Q: What is the target?

A: It is the competence protein ComK from Mesobacillus maritimus, or possibly one domain of it. The binder is a 64-residue minibinder.

Q: These are the starting sequences.

Target: MVIDEKELVDEYEINPFTMMILPYEVGNKIYSKIVEFENTYISPLRPTELVKRGCEYNLSDYNASKKVTRRLTRVTHKAPIAIDPSNSVFLLPTKSPTKSSCIWVSHEHVVDHRRHDAYSTKVTFRNKETYVLPISYISFEKQLLRTSELRTKVLQKMRENERRAAYIIYGRRHSEERFTMMVNERYRFDD

Binder: SAEMLEGVTLTDLDDGLEFIRDNDLGYSQEELAQLYEEYQAKLGDDNYTEAELKAFFAEFMSRK

In silico complex, binder last:
Amino acid sequence: MVIDEKELVDEYEINPFTMMILPYEVGNKIYSKIVEFENTYISPLRPTELVKRGCEYNLSDYNASKKVTRRLTRVTHKAPIAIDPSNSVFLLPTKSPTKSSCIWVSHEHVVDHRRHDAYSTKVTFRNKETYVLPISYISFEKQLLRTSELRTKVLQKMRENERRAAYIIYGRRHSEERFTMMVNERYRFDD
Amino acid sequence: SAEMLEGVTLTDLDDGLEFIRDNDLGYSQEELAQLYEEYQAKLGDDNYTEAELKAFFAEFMSRK
């Protein structure tokens, strides 16, 4: 109920420091508690609504992002979402995203997970803080593995697209030294 | 126990665990550890239908 030791924010943009987003009850409403590497915030939006907004801020759509996960990994239930793959922002849900108790966890920030009891997992984040999350160990580990697969496949697709674009732009068919004057990432074709 | 799951949607292990907890069915930690072992043996490859998952939970619950 009291919101004095955190910062209530009107808008929150999911970013590489976001570790997790939890439901936070305020009266009869569900807000979000956002835990970042060094900061904590409170948002009046529900956790899944913040994720949907995160997709929009990255010029995407939540439903489209779920379809990408399904296409690349065949996962349809509790699908992890690639928010900003270039900056390693991949979020996994602990429950169906439509449930008010769903917690979203940033895959990049999880460094350890251990069984706490039959219904919960103790999760350690990169800032060394540990939280007991209401998701079974088996299910949390599955969500981590699914998110790892998504990350791998998204990055592979991005790398393939970069190679095609570089080939078109820099004219590899000419075999000339001009490519050394082009964009840094693609001027070396001996890698 | 199959009767208890009528109309219930179970898509994964945690949906079933949540049902057990929310309905206060009184399983011990040892019984839940057995549930985990049997789940891993029978359904651990995630290639199951909702009907198969419900049958798994119904059978487990029938022992009580």
């Amino acid at each position: 109920m009291v919101i004095d030791e955190k910062e209530l924010v009107d808008e929150y943009e999911i970013n590489p420091f976001t570790m997790m987003i939890l439901p936070y009850e305020v009266g009869n409403k569900i807000y979000s508690k956002i835990v970042e590497f060094e900061n904590t915030y409170i948002s009046p939006l529900r956790p899944t609504e913040l994720v949907k907004r995160g997709c929009e801020y990255n010029l995407s759509d939540y439903n489209a992002s779920k379809k990408v996960t399904r296409r690349l990994t065949r996962v349809t239930h509790k699908a992890p979402i690639a928010i900003d793959p270039s900056n390693s922002v991949f979020l996994l849900p602990t429950k169906s995203p439509t449930k008010s108790s769903c917690i979203w966890v940033s895959h990049e920030h999880v460094v350890d997970h251990r069984r706490h009891d039959a219904y919960s997992t103790k999760v350690t984040f990169r800032n060394k803080e540990t939280y007991v999350l209401p998701i079974s160990y088996i299910s949390f580990e599955k969500q981590l593995l699914r998110t790892s697969e998504l990350r791998t496949k998204v990055l592979q697709k991005m790398r393939e697209n970069e190679r095609r674009a570089a080939y078109i732009i820099y004219g590899r068919r000419h075999s000339e030294e001009r490519f050394t004057m082009m964009v840094n990432e693609r001027y070396r074709f001996d890698d | 126990s199959a009767e208890m799951l009528e109309g219930v949607t179970l898509t994964d292990l945690d949906d079933g665990l949540e049902f057990i907890r929310d309905n206060d069915l009184g399983y011990s930690q040892e019984e839940l550890a057995q549930l985990y072992e049997e789940y891993q043996a029978k359904l651990g490859d995630d290639n199951y239908t909702e009907a198969e998952l419900k049958a798994f939970f119904a059978e487990f619950m029938s022992r009580k």

What does the site look like?

A: The target offers Ile138, Ser139, Lys142 and Arg146 in helical structure, Arg115 and Asp117 on strands, and His77, Lys78, Lys95, Lys99, Ala118, Tyr119, Ile135 and Ser136 in loops. The structures and binding changes all come from a computational model, and none is measured.

Q: Each mutant is compared with the parent sequence, the best design so far. Arg21, in the binder's first helix, rests against the target's Tyr119 and lies near the like-charged Lys95. Does R21I weaken binding?

A: Yes, it is predicted to. The mutant has no reliable placement on the target. Perhaps arginine's long reach toward Tyr119 outweighs any repulsion from Lys95.

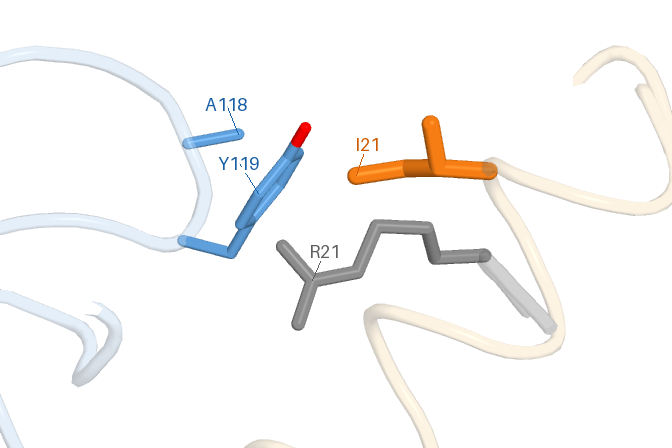
R21I beside the target's Ala118 and Tyr119, with the old side chain gray, the new one orange and target residues blue. Each close-up shows one of several predicted models, with close polar atoms joined by dashes; the text follows the consensus of the predictions, so the two can differ.

Q: The binder's loop residue Asp12 hydrogen-bonds to the target's His77 and forms a salt bridge with Lys78. Does D12S reduce binding?

A: Yes, the prediction is reduced binding, with an uncertain pose. Serine can hydrogen-bond, but it probably lacks the charge needed to hold Lys78.

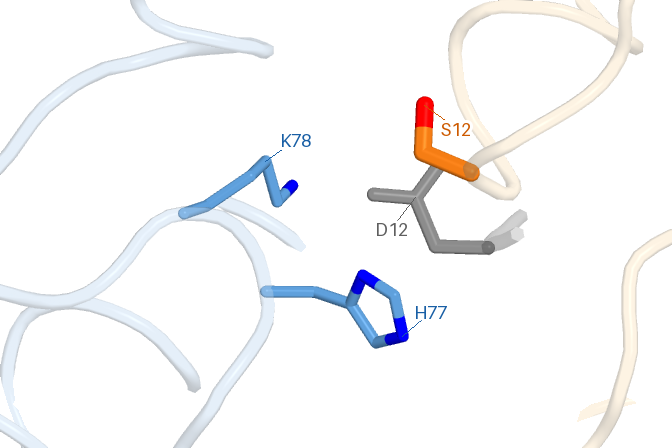
D12S with the target's His77 and Lys78.

Q: Asp14, in the first helix, hydrogen-bonds to the target's Ser136, including its backbone, and to Ser139. Would the D14H mutant bind less well than the parent sequence?

A: Yes, far less well in the model, which cannot place it confidently. A compact carboxylate can accept several hydrogen bonds at once, an arrangement that a histidine ring is unlikely to copy.

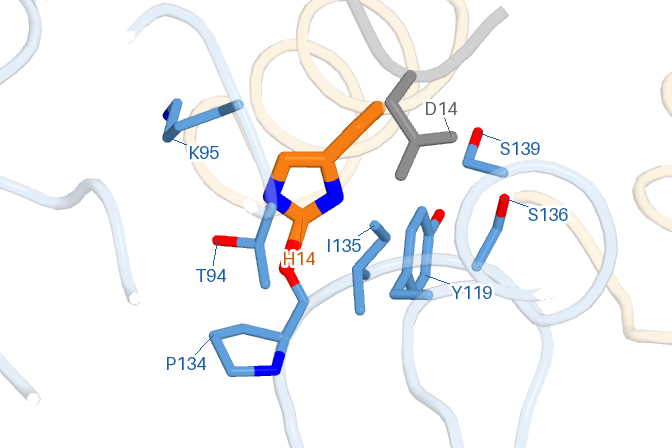
D14H among target residues including Ile135, Ser136 and Ser139.

Q: The binder's loop residue Thr11 touches the target's His77 and hydrogen-bonds to it. Does T11K weaken binding?

A: No, it strengthens predicted binding, and T11K enters the parent sequence. Lysine still leans on His77 but loses the hydrogen bond, so the contacts do not explain the gain.

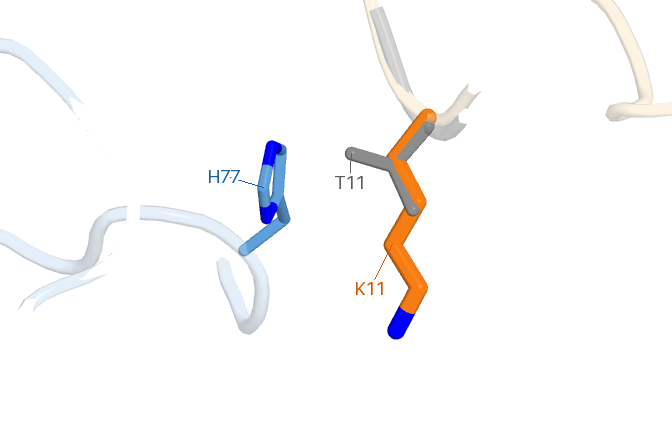
T11K next to the target's His77.

Q: Asp46, in a binder loop, lies against the target's Lys142 and forms salt bridges with it and Arg146. Does D46T reduce binding?

A: Yes, predicted binding falls sharply, and no dependable pose emerges. The lost charge is an obvious suspect, but threonine's branched side chain might instead disturb the loop.

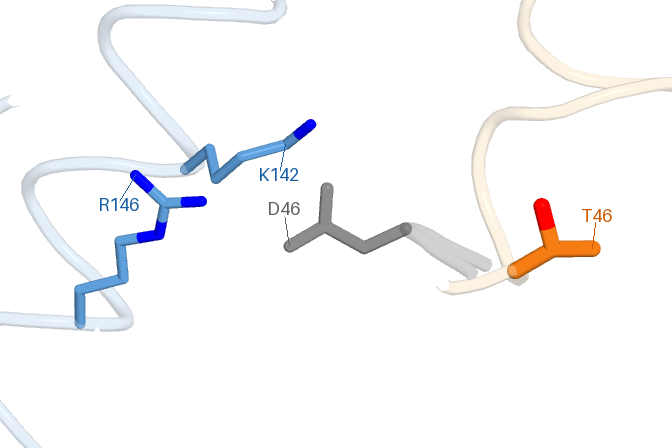
D46T superimposed on the parent's pose, with the target's Lys142 and Arg146.

Q: Leu32, in the binder's second helix, nestles against the target's Ala118 and Tyr119. Would the L32Q mutant bind less well?

A: No, it is expected to bind about as well, and the parent sequence keeps leucine. Glutamine retains Ala118 but loses Tyr119, and the binder's Glu18 loses its salt bridge to the target's Lys99. Neither lost contact seems essential.

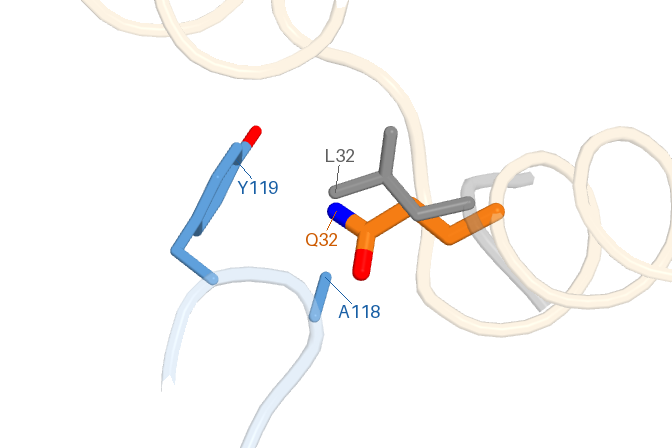
L32Q with the target's Ala118 and Tyr119.

Q: Leu17, in the first helix, also sits against the target's Tyr119. Does L17H weaken binding?

A: Yes, greatly, according to the model, and the pose becomes unreliable. A flat, polar histidine is probably a poor substitute for leucine's nonpolar fit against the tyrosine ring.

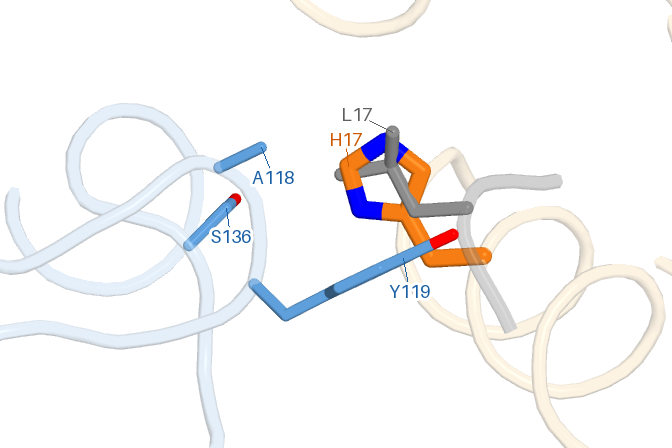
L17H near the target's Ala118, Tyr119 and Ser136.

Q: The binder's Asp14 sits against the target's Ser136 and hydrogen-bonds to it and Ser139. Does D14F reduce binding?

A: Yes, a large reduction is predicted, with no trustworthy placement. Phenylalanine's side chain cannot accept those hydrogen bonds, and it may also crowd the serines.

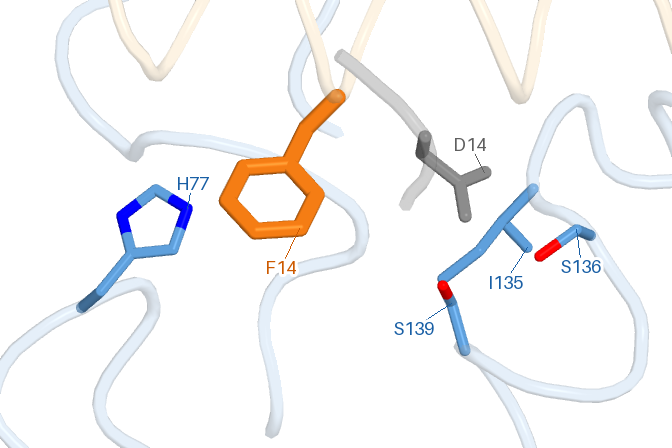
D14F overlaid on the parent's pose, with the target's His77, Ile135, Ser136 and Ser139.

Q: The binder's Asp12 touches and hydrogen-bonds to the target's His77 while pairing with Lys78. Would the D12W mutant bind less well?

A: Yes, much less well by prediction, and its position on the target is unresolved. Serine and tryptophan both remove the charge, which suggests the salt bridge matters. Tryptophan's bulk may add a further cost.

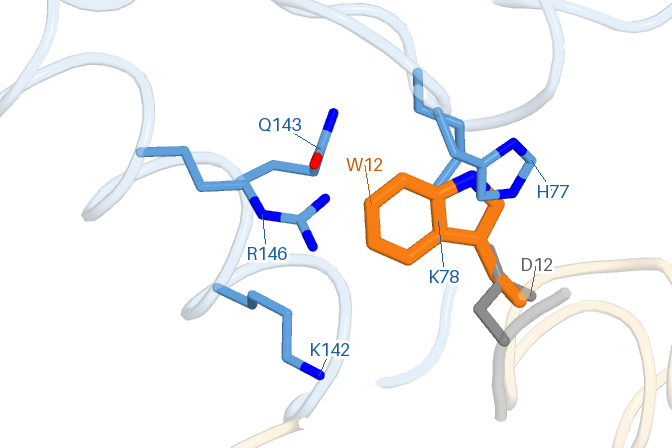
D12W overlaid on the parent's pose, near target residues including His77, Lys78 and Lys142.

Q: Tyr36, in the second helix, contacts the target's Arg115, Ala118 and Ile138 and hydrogen-bonds to the Ala118 backbone. Does Y36Q weaken binding?

A: No, predicted binding is much stronger, so Y36Q joins T11K in the parent sequence. Glutamine keeps the backbone bond and the Ile138 contact while adding a hydrogen bond to Arg115. The binder's Gln29 also gains a bond to the Ala118 backbone. A slimmer side chain that both donates and accepts hydrogen bonds may let the helix settle more snugly.

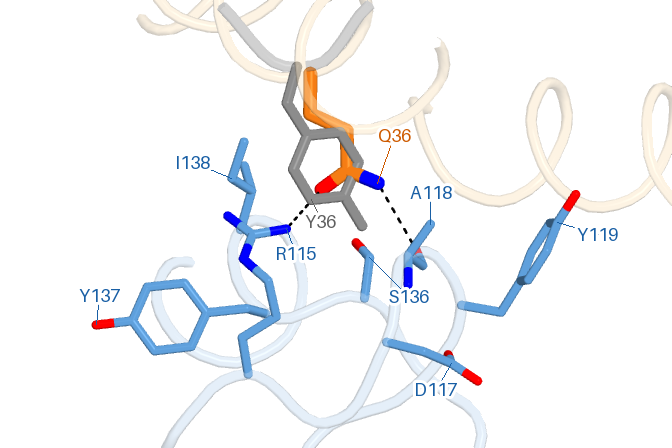
Y36Q among target residues including Arg115, Ala118 and Ile138.

Q: The binder's Asp14 still bonds to the target's Ser136 and Ser139. Does D14G reduce binding?

A: Yes, the computed loss is large, and the pose is again uncertain. Glycine cannot crowd anything, so the likely common cost of all three replacements is the loss of aspartate's hydrogen bonds. Glycine may also loosen the helix.

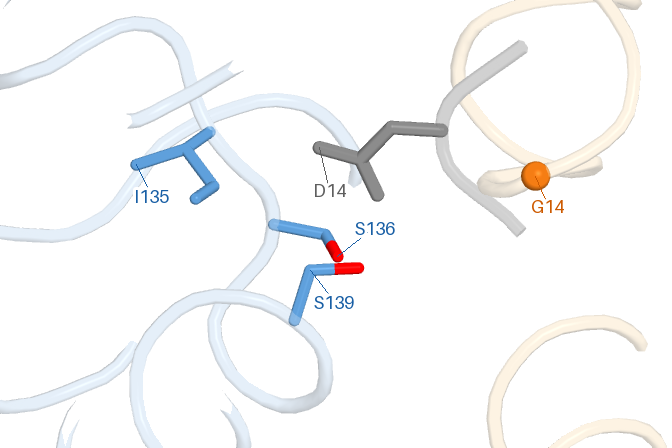
D14G superimposed on the parent's pose, with the target's Ile135, Ser136 and Ser139.

Q: The binder's Lys11 leans on the target's His77. Would the K11L mutant bind less well?

A: Yes, it is predicted to bind far less well. Leucine touches His77 too, so the contacts do not account for the difference. This loop position may prefer a polar side chain.

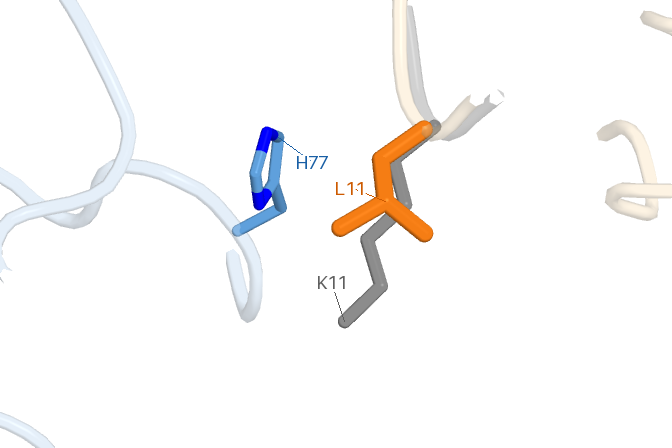
K11L next to the target's His77.

Q: Ala33, in the second helix, has no consistent contact with the target. Does A33I weaken binding?

A: No, the model has it strengthening binding, and A33I is carried forward. Isoleucine reaches the target's Arg115 and Ala118, and the binder's Gln29 now also rests against Ala118. The larger nonpolar side chain probably fills space that alanine leaves empty.

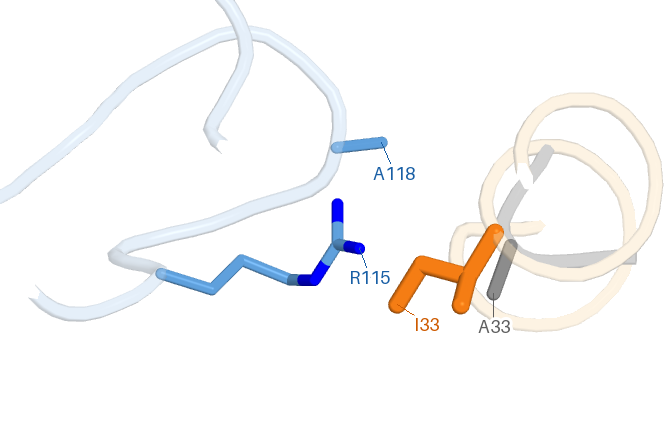
A33I with the target's Arg115 and Ala118.

Q: The binder's Leu32 contacts the target's Ala118 and Tyr119. Does L32N reduce binding?

A: Yes, it lowers predicted binding. Asparagine keeps Ala118 and hydrogen-bonds to Tyr119, but the binder's Gln29 no longer lies snugly against Ala118. Since glutamine is tolerated, albeit in an earlier parent, asparagine's shorter reach or poorer fit in a helix is a likelier cause than polarity alone.

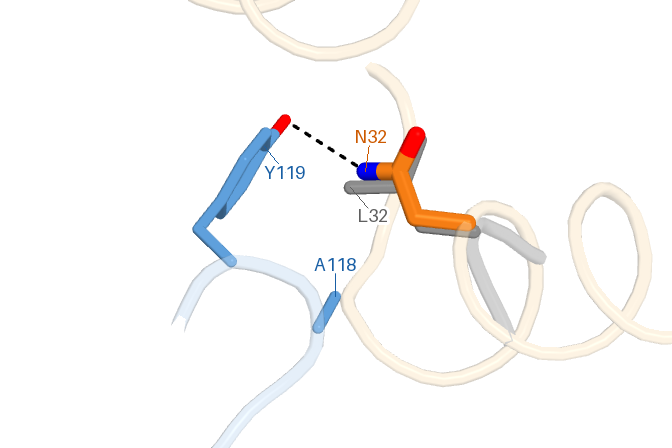
L32N beside the target's Ala118 and Tyr119.

Q: The binder's Ile33 touches the target's Arg115 and Ala118. Would the I33V mutant bind less well?

A: No, about as well in the model, and isoleucine stays. Valine loses Ala118 but keeps Arg115, which suggests that reaching the arginine supplies much of the advantage over alanine.

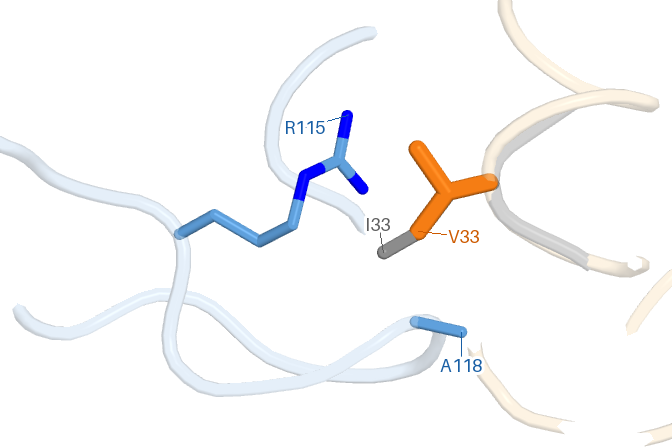
I33V with the target's Arg115 and Ala118.

Q: Glu18, in the first helix, now forms a salt bridge with the target's Lys95. Does E18D weaken binding?

A: No, predicted binding looks unaffected, and the parent sequence keeps glutamate. Aspartate makes the same salt bridge, probably because the flexible lysine can accommodate a shorter partner.

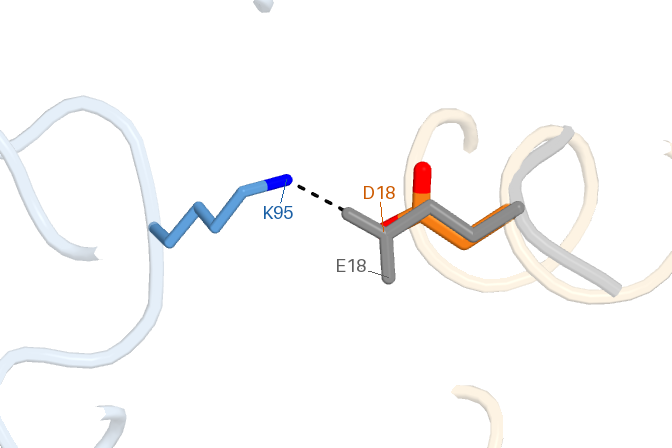
E18D with the target's Lys95.

Q: The binder's Gln36 hydrogen-bonds to the target's Arg115 and the backbone of Ala118. Does Q36W reduce binding?

A: Yes, the predicted drop is large. Tryptophan touches the target's Arg115, Ala118, Ser136, Tyr137 and Ile138, but the hydrogen bonds disappear and the binder's Ile33 loses Ala118. With tyrosine also trailing glutamine, this spot seems to reward well-placed hydrogen bonds over aromatic bulk.

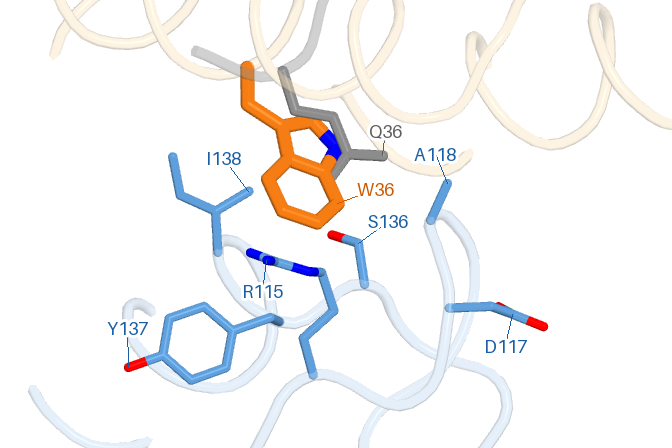
Q36W among the target's Arg115, Asp117, Ala118, Ser136, Tyr137 and Ile138.

Q: The binder's Asp46 still forms salt bridges with the target's Lys142 and Arg146. Would the D46Y mutant bind less well?

A: No, it is expected to bind about as well, and aspartate stays. Tyrosine makes no lasting contact with the target, so these salt bridges appear dispensable in this parent. Lost charge alone is therefore a doubtful explanation for D46T. That mutant has a different parent, and the contacts leave the contrast unexplained.

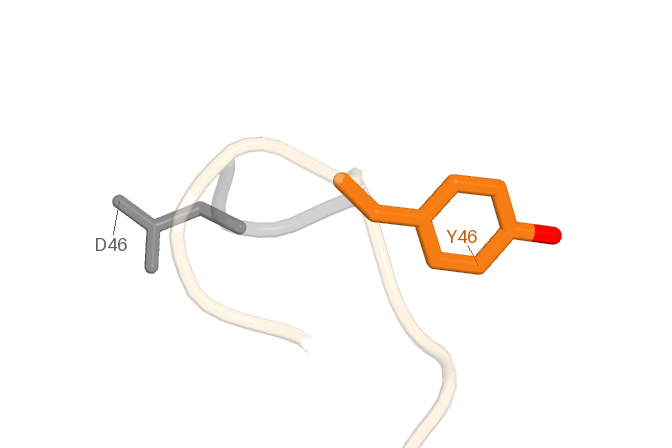
D46Y with the parent binder overlaid on the mutant's pose and no target residue near enough to draw.

Q: Which design is best overall?

A: It is T11K+A33I+Y36Q, which has a confidently modelled interface and is predicted to bind far better than the starting design.

Its sequence is: SAEMLEGVTLKDLDDGLEFIRDNDLGYSQEELIQLQEEYQAKLGDDNYTEAELKAFFAEFMSRK

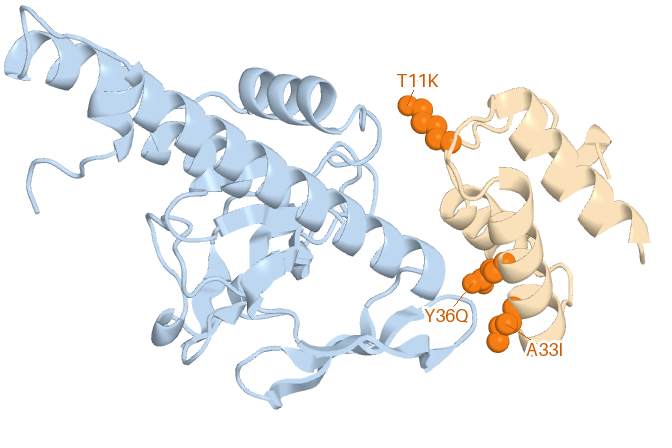
The final complex, with the target pale blue, the binder pale orange and the side chains changed by T11K+A33I+Y36Q as orange spheres.

Q: What does this target want from a binder?

A: The predictions favor aspartate at binder position 14 to hydrogen-bond with the target's Ser136 and Ser139, and another at 12 for His77 and Lys78. Beside His77, position 11 does best with lysine. The target's Tyr119 is well served by the binder's nonpolar Leu17 and long Arg21. Around the target's Arg115 and Ala118, they favor a hydrogen-bonding glutamine at binder position 36 and a branched nonpolar residue, isoleucine or valine, at 33.

There is more latitude at binder position 18, where either acid serves, at 32, which accepts leucine or glutamine, and at 46, which accepts aspartate or tyrosine. The binder's Leu13 and Gln40 contact the target's Ile138, but their importance is untested.

The predictions argue against replacing Asp12 or Asp14, and against aromatic bulk at 36. They also disfavor leucine at 11, histidine at 17, isoleucine at 21, asparagine at 32 and threonine at 46.